# Mutating an antibody Fv against a HigA antidote protein

The target was a bacterial HigA family addiction module antidote protein.

Target sequence: MKKLKNVHPGEILKLDFMEPLNVSAYALAKAIHVDQTRIGQLIRGTRSVSADTALRLGKFFNVSAEFWLNIQNRFDLEEERLHKDEYDQIKPIVNT

Starting heavy (HC) and light (LC) variable domains, each numbered sequentially: VH: QITLKESGPTLVKPTQTLTLTCTVSGFSLKDQSVHWIRQPPGKALEWLGVIDDEGDKDYNAAFMSRLTITKDNSKNQVVLTMNNMDPVDTATYYCARYLDGGYILGYWGQGTLVTVSS VL: DIQMTQSPSSLSASVGDRVTITCKASQDIFDDLAWYQQKPGKAPKLLIYDASIRATGVPDRFSGSGYGTDFTFTISSLQPEDIATYFCQQNDLHPFTFGQGTKLEIK

The predicted pose of the binder on its target:
């Protein structure tokens, strides 16, 4: 069974926000007052969305900081599930 | 007056490690990114990497396996280390920083020629 | 990596001539393009950024235009001191990448 691709928050940033709004990495970095290094790393998927990043992106794109953090959390959980059979060995304390 | 100046050895033997220092003046490394760029003789400039104001680094993938950029804010120094030098690494090495108010490389050091030869 | 293809590779022109150099990016870089002048043995000097904005102290004869992938650099009236190599550079994404340069000669 082919696994669905886990989507990094930086891909959402690039494809769903920056490209539709015609915002370059340079322009975004300038607008939210961070070095272009941070934006490049986010887009490449080598940097996680921190609370600081989420607040800045939320302000600029007029969405909540929680929007970005929830995407990051979903990404992190899915990455962990894809690589670990060990969690299935843990038995719940309650039967529901 | 904003200045950047590269210093270090001008001759390096193959397989040795190159260490270059960029000494800055007229601004704080806590407030600015510093980039390293090189130019082989007669060839195009090649961006090597950056260390930003917060100390985060980004490297050109072509060099990242042997390249390290560090800094010491109190000494106004940014250090480039490149392992396993080869004659094709012969180039003039520059450090550079952004213009004020943007992310455009507008302040460059004079450059230092590093020759890699047995 | 974004490739920058610059043309021509060399150019010979007379004082007073209009000179045009082009640069093409392998993908959309918006207006995130700079032009540099480099004289032998010297560091690059920034002339134009954001595709069309002259850096402080750069003479009016230097100009740039373009958006997206196709960019043009123009010297409206060539002066003797303009003998140099000219490079474009994209600053949209790391790694920053440079054109191979246009060597400009007078005469």
């Amino acid at each position: 069974m082919k696994k669905l691709k886990n989507v990094h928050p930086g891909e959402i940033l690039k494809l769903d926000f920056m490209e539709p709004l015609n915002v370059s990495a340079y322009a975004l970095a300038k607008a939210i007052h961070v070095d272009q290094t941070r934006i490049g790393q986010l887009i490449r998927g080598t940097r996680s969305v921190s609370a600081d990043t989420a607040l800045r992106l939320g302000k600029f794109f007029n969405v909540s900081a929680e929007f970005w953090l929830n995407i990051q959390n979903r990404f992190d959980l899915e990455e962990e599930r894809l690589h670990k059979d060990e969690y299935d060995q843990i038995k719940p304390i309650v039967n529901t | 007056q904003i200045t950047l100046k590269e210093s270090g050895p001008t001759l390096v033997k193959p397989t040795q490690t190159l260490t270059l220092t960029c000494t800055v003046s007229g601004f704080s490394l806590k407030d600015q990114s510093v980039h390293w760029i090189r130019q082989p003789p007669g060839k195009a400039l090649e961006w090597l990497g950056v260390i930003d104001d917060e100390g985060d680094k980004d490297y050109n993938a072509a060099f990242m396996s042997r390249l390290t950029i560090t800094k010491d804010n109190s000494k106004n120094q940014v250090v480039l280390t490149m392992n396993n030098m080869d004659p094709v690494d012969t180039a003039t090495y520059y450090c550079a920083r952004y213009l004020d108010g943007g992310y455009i490389l507008g302040y460059w050091g004079q450059g230092t020629l590093v020759t890699v030869s047995s | 990596d974004i490739q920058m293809t610059q043309s021509p590779s060399s150019l010979s022109a007379s004082v007073g001539d209009r000179v045009t150099i082009t640069c093409k990016a392998s993908q959309d870089i918006f207006d995130d393009l700079a032009w540099y002048q480099q004289k032998p043995g010297k560091a690059p000097k920034l002339l134009i950024y954001d595709a069309s904005i002259r850096a402080t102290g750069v003479p009016d004869r230097f100009s740039g235009s373009g958006y997206g992938t196709d960019f043009t650099f123009t010297i409206s009236s060539l002066q003797p001191e303009d003998i140099a190599t000219y490079f474009c550079q994209q600053n949209d994404l790391h790694p920053f990448t440079f054109g191979q340069g246009t060597k400009l000669e007078i005469k």

All structures and effects on binding described here were predicted by computer, not measured in a laboratory.

## Trial 1: HC D58Q

HC Asp58, in CDR-H2, lay against target Thr37 and formed a salt bridge with target Arg44. The D58Q variant's predicted affinity sank far below that of the starting sequence, which remained the working design. No reliable binding arrangement emerged. Glutamine can hydrogen-bond but has no charge, so losing the attraction to arginine was the likely cause.

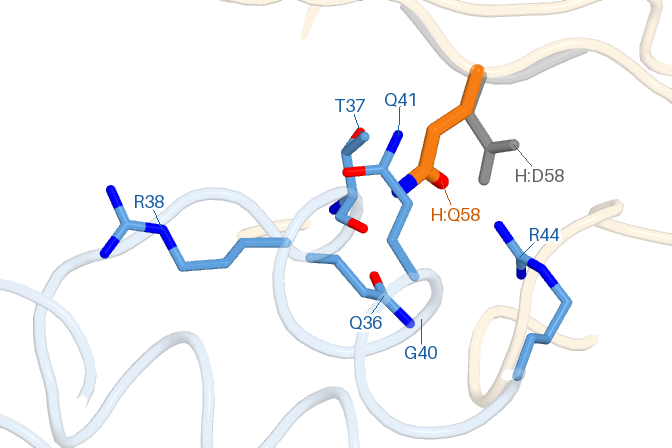
HC D58Q overlaid on the earlier pose near target Thr37 and Arg44, with the old side chain gray, the new one orange and target residues blue. Here and below, any dashes link polar atoms that lie close in one sampled model; only those that persist from model to model count as bonds in the text.

## Trial 2: HC I104G + LC F30Y

HC Ile104, in CDR-H3, touched target Tyr26, while LC Phe30, in CDR-L1, rested on target loop residues Asn22 and Ser24. The double mutant was modelled to bind about as tightly as the working design and was not kept.

LC Tyr30 retained the loop contacts. HC Gly104 had no stable partner, and HC Tyr103 lost contacts with target Ala29 and Val34. New hydrogen bonds, from HC Tyr98 to target Gln36 and LC Asp50 to target Tyr26, may have compensated.

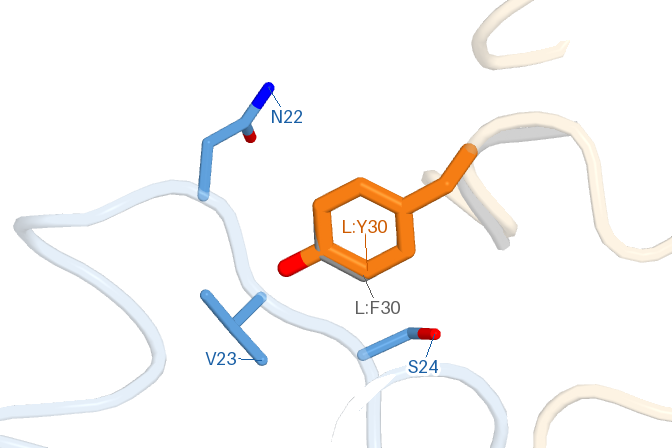
LC F30Y beside target Asn22, Val23 and Ser24.

## Trial 3: LC F30Y + LC H94V

LC Phe30 contacted target Asn22 and Ser24, and LC His94, in CDR-L3, contacted target Thr37. Together the mutations were predicted to reduce binding, and they were dropped.

Both new side chains preserved those contacts. LC Val94 added a backbone hydrogen bond to target Arg44, and HC Val50 reached target Thr37. These contacts did not explain the decline.

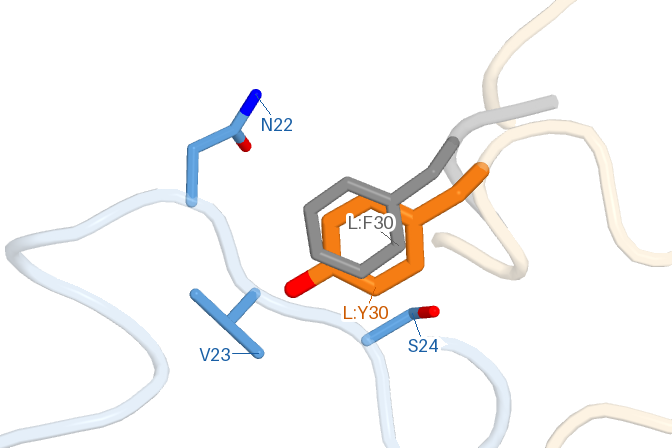
LC F30Y with target residues Asn22 to Ser24.

## Trial 4: LC F30Y

LC Phe30, against target Asn22 and Ser24, was now changed alone. Predicted binding improved, and F30Y entered the working design.

Tyrosine touched the same residues, so no new contact accounted for the gain, although its hydroxyl may suit this polar loop. In hindsight, HC I104G and LC H94V had probably masked its benefit.

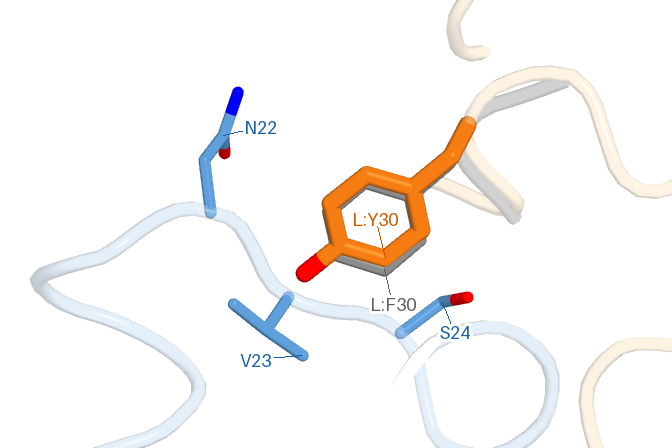
LC F30Y at the target loop containing Asn22, Val23 and Ser24.

## Trial 5: HC S33F + HC Y103R

HC Ser33, in CDR-H1, hydrogen-bonded to target Asp35. HC Tyr103, in CDR-H3, lay across target Tyr26, Ala29, Lys30 and Asp35 and hydrogen-bonded to the Val34 backbone. With both replaced, computed binding deteriorated sharply, and the working design stood.

The variant could not be placed with confidence. Phenylalanine may have crowded a polar site, or arginine may have been repelled by target Lys30; the two effects could not be separated.

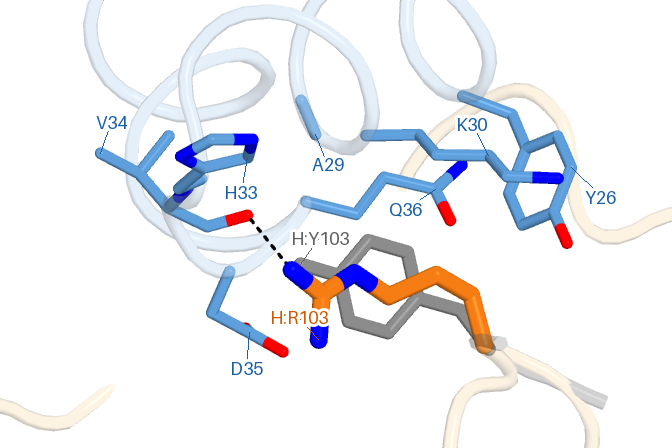
HC Y103R among target Tyr26, Ala29, Lys30, Val34 and Asp35.

## Trial 6: HC K57N

HC Lys57, in CDR-H2, made a backbone hydrogen bond to target Gln41. K57N made for an essentially unchanged binder in the prediction and was not adopted. Asparagine kept the bond, and HC Tyr103 gained packing against target Val34. A main-chain interaction presumably depended little on the side chain.

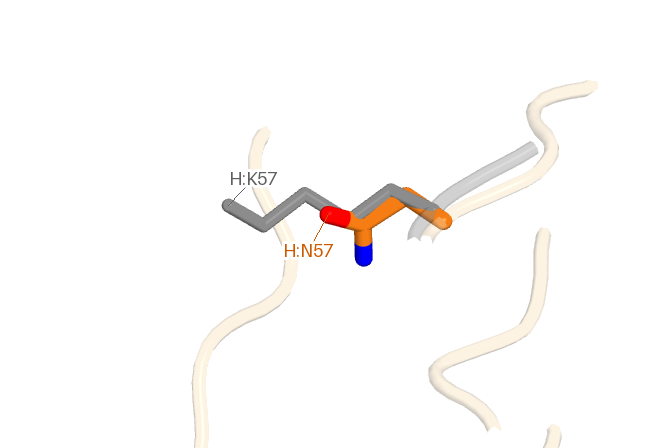
HC K57N, with no target residue near enough to be drawn.

## Trial 7: LC Y30T + LC H94W

LC Tyr30 covered target Asn22 and Ser24, and LC His94 met target Thr37. The variant's expected affinity fell far below that of the working design, which was retained.

Its position on the target was uncertain. Threonine may have been too short to cover the loop, or tryptophan too bulky beside the target helix, but neither was tested alone.

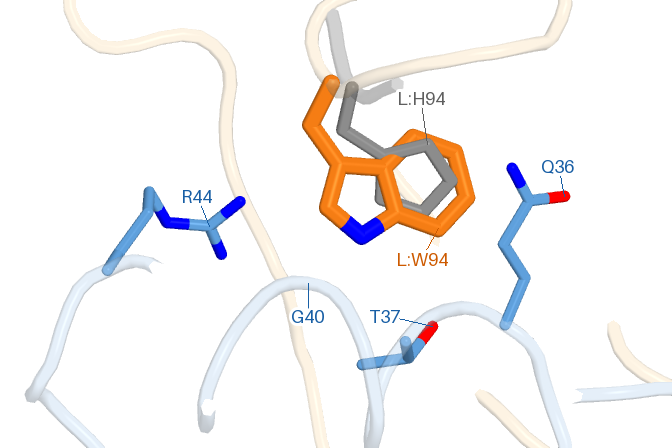
LC H94W overlaid on the earlier pose near target Gln36, Thr37, Gly40 and Arg44.

## Trial 8: LC I53N + LC H94V

LC Ile53, in CDR-L2, had no consistent target contact, whereas LC His94 touched target Thr37. The resulting Fv was predicted to be a looser binder and was set aside.

LC Asn53 stayed unengaged, and LC Val94 only grazed target Arg44, while HC Val50 contacted target Thr37. H94V had now accompanied two declines, suggesting that valine substituted poorly for histidine, although I53N could have contributed.

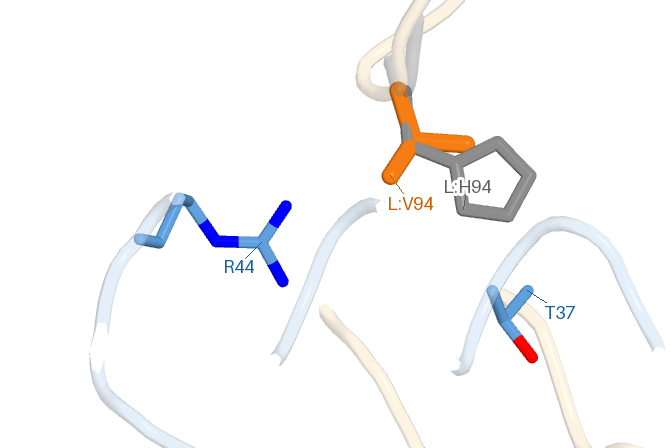
LC H94V near target Thr37 and Arg44.

## Trial 9: HC D52Y + LC Y30T

HC Asp52, in CDR-H2, sat against target Asp35 despite their like charges, and LC Tyr30 lay on target Asn22 and Ser24. The prediction was for greatly reduced binding, so neither mutation was kept.

No dependable complex was obtained. Any relief of repulsion was probably outweighed by added bulk at HC 52, loss of the ring at LC 30, or both.

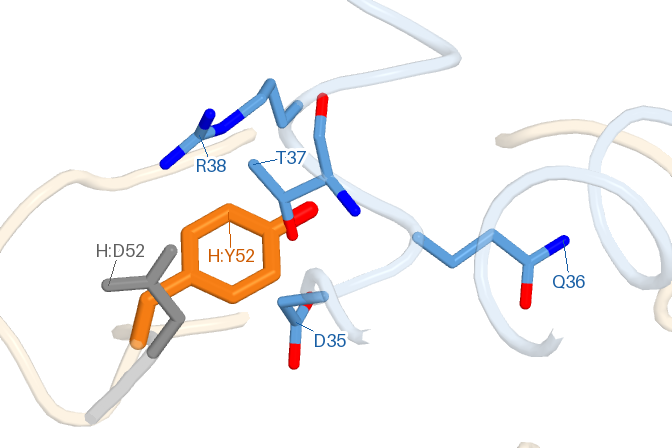
HC D52Y overlaid on the earlier pose beside target Asp35 to Arg38.

## Trial 10: HC D58Y + LC I53F + LC H94V

HC Asp58 paired with target Arg44, LC Ile53 had no regular partner, and LC His94 touched target Thr37. Modelled binding suffered severely, leaving the working design unchanged.

The new contacts could not be assigned reliably. Removing the salt bridge was a plausible cause, as in trial 1, but either LC mutation may have added to the loss.

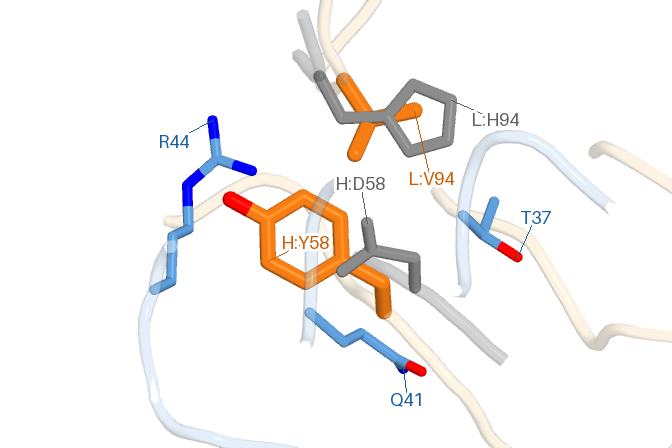
HC D58Y + LC H94V with target Thr37, Gln41 and Arg44.

## Trial 11: HC D53Y + HC E54D

In CDR-H2, HC Asp53 lay near the similarly charged target Asp35, and HC Glu54 brushed target Arg38 and Arg47. With this pair, predicted binding deteriorated, and the variant was discarded.

HC Tyr53 packed against target Asp35 and hydrogen-bonded to its backbone, but HC Asp54 made no lasting contact. Shortening the acid may have cost more attraction to the arginines than the tyrosine repaid, though neither mutation was isolated.

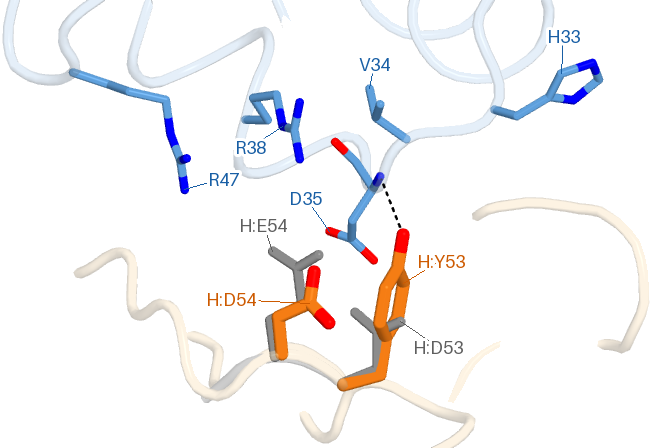
HC D53Y + HC E54D near target Asp35, Arg38 and Arg47.

## Trial 12: HC D58Y + LC D92W

HC Asp58 bridged to target Arg44. LC Asp92, in CDR-L3, hydrogen-bonded to the backbone of target Ala25 and, through its own backbone, to target Gln36. The mutations made for a far worse predicted binder and were rejected.

No convincing placement was found. The missing salt bridge was again suspect, and tryptophan may also have disrupted the close polar fit at target Ala25.

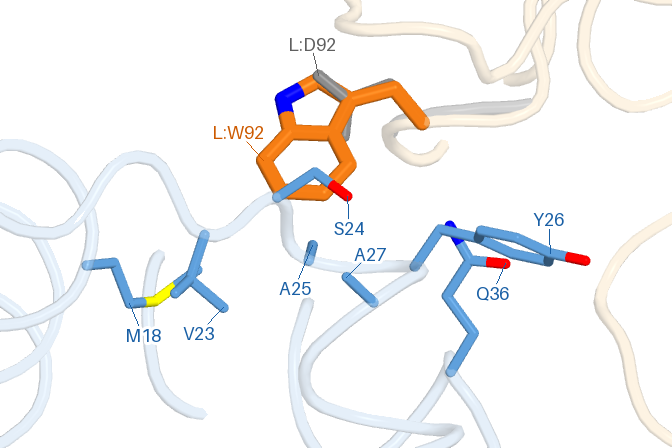
LC D92W overlaid on the earlier pose near target Ser24, Ala25, Tyr26 and Gln36.

## Trial 13: HC Q32Y + HC G102D

HC Gln32, in CDR-H1, had no stable target contact, and HC Gly102, in CDR-H3, only skimmed target Tyr26. The variant's predicted affinity rose above that of the working design, and both mutations were carried forward.

HC Asp102 formed a salt bridge with Lys30 on a target helix, HC Tyr103 gained packing against target Val34, and HC Tyr32 remained unengaged. The charge pair offered a plausible explanation, but credit could not be divided between the mutations.

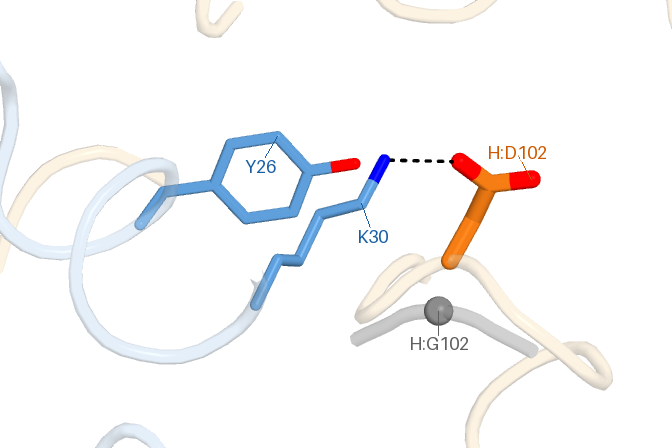
HC G102D beside target Tyr26 and Lys30.

## Trial 14: LC D32G

LC Asp32, in CDR-L1, hydrogen-bonded to target Ser24 and leaned on target Tyr26. The glycine variant was computed to bind about as tightly as the working design and was not retained.

Those contacts vanished, but LC Asp50 packed against target Tyr26 and formed a salt bridge with target Lys30, while HC Glu54 paired with target Arg47. These gains probably offset the loss.

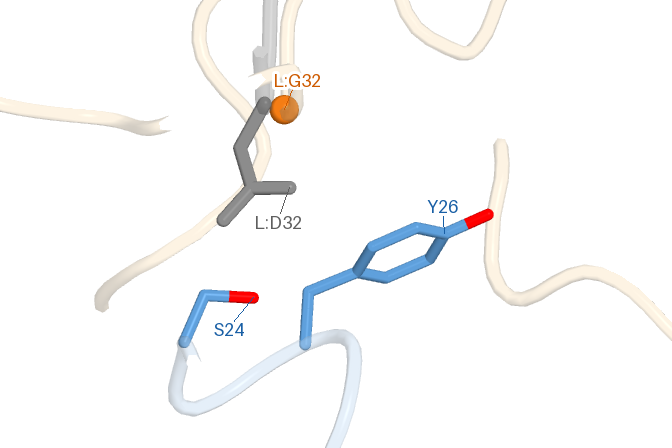
LC D32G beside target Ser24 and Tyr26.

## Trial 15: LC Y30G

LC Tyr30 rested on target Asn22 and Ser24. Glycine was predicted to reduce binding greatly, so tyrosine stayed. The complex could not be modelled confidently, but this single mutation suggested that covering the loop with a ring mattered; glycine may also have made CDR-L1 more flexible.

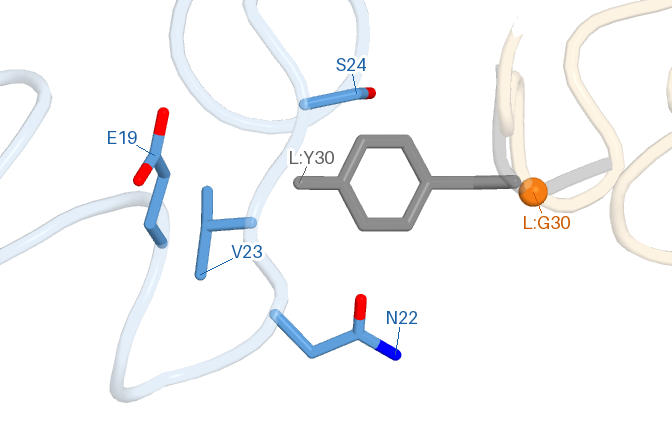
LC Y30G with target Glu19, Asn22, Val23 and Ser24.

## Trial 16: HC G101E + LC D32A + LC I53R

HC Gly101, in CDR-H3, grazed target Lys30, LC Asp32 engaged target Ser24 and Tyr26, and LC Ile53 had no steady partner. Predicted binding improved, and all three mutations joined the working design.

HC Glu101 still only grazed target Lys30, and LC Arg53 stayed unengaged. LC Ala32 gave up the hydrogen bond but kept touching target Tyr26. Nearby, LC Tyr30, Asp50 and Asp92 gained packing against target Val23, Tyr26 and Ser24, respectively. The LC may have settled more closely, though no single mutation could be credited.

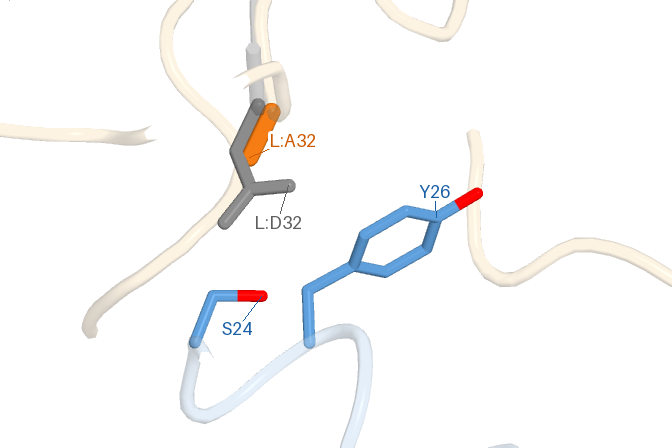
LC D32A beside target Ser24 and Tyr26.

## Trial 17: HC D58N + LC N91Y

HC Asp58 formed its salt bridge with target Arg44, and LC Asn91, in CDR-L3, made a backbone hydrogen bond to target Gln36. Modelled binding deteriorated steeply, and the working design was kept.

HC Asn58 held target Arg44 by hydrogen bonding alone. LC Tyr91 kept the backbone bond and reached target Tyr26, which lost its packing with LC Ala32 and its hydrogen bond with LC Asp50. Loss of charge fitted every result at HC 58, although crowding by the new ring may have contributed.

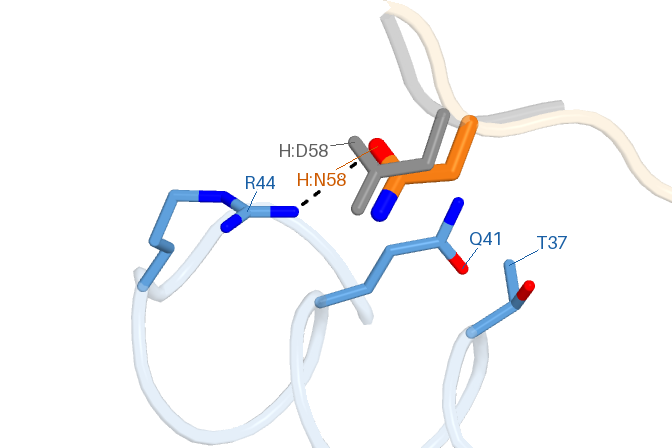
HC D58N near target Thr37, Gln41 and Arg44.

## The final design and what the target favored

The best design came from trial 16 and carried HC Q32Y + G101E + G102D and LC F30Y + D32A + I53R. It was predicted to bind far better than the start, with a confidently modelled interface.

Final sequence: VH: QITLKESGPTLVKPTQTLTLTCTVSGFSLKDYSVHWIRQPPGKALEWLGVIDDEGDKDYNAAFMSRLTITKDNSKNQVVLTMNNMDPVDTATYYCARYLDEDYILGYWGQGTLVTVSS VL: DIQMTQSPSSLSASVGDRVTITCKASQDIYDALAWYQQKPGKAPKLLIYDASRRATGVPDRFSGSGYGTDFTFTISSLQPEDIATYFCQQNDLHPFTFGQGTKLEIK

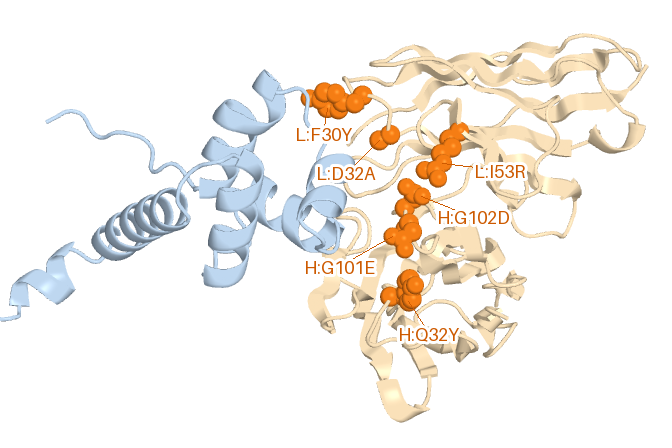
The whole final complex, with the target pale blue, the binder pale orange and side chains that differ from the start as orange spheres.

The predictions favored acidic HC side chains facing the target's basic residues. HC Asp58 opposite target Arg44 had the strongest support, while HC Glu54, Asp56 and Asp102 paired with target Arg38, Arg47 and Lys30, respectively.

They also favored aromatic cover, with LC Tyr30 on the target's Asn22 to Ser24 loop and HC Tyr103 spanning target Tyr26, Lys30 and Val34 to Gln36. Around target Tyr26, the best design placed hydrophobic HC Ile104, small LC Ala32 and hydrogen-bonding LC Asp50. LC Asn91, Asp92, His94 and Phe96 supplied hydrogen bonds and packing around target Ala25, Gln36 and Thr37.

The predictions argued most clearly against neutralizing HC 58 or removing the ring at LC 30. On the weaker evidence of combined mutations, they also discouraged replacing LC His94 or HC Tyr103, shortening HC Glu54, and putting bulky aromatics at HC 33, 52 or 53 or LC 91 or 92.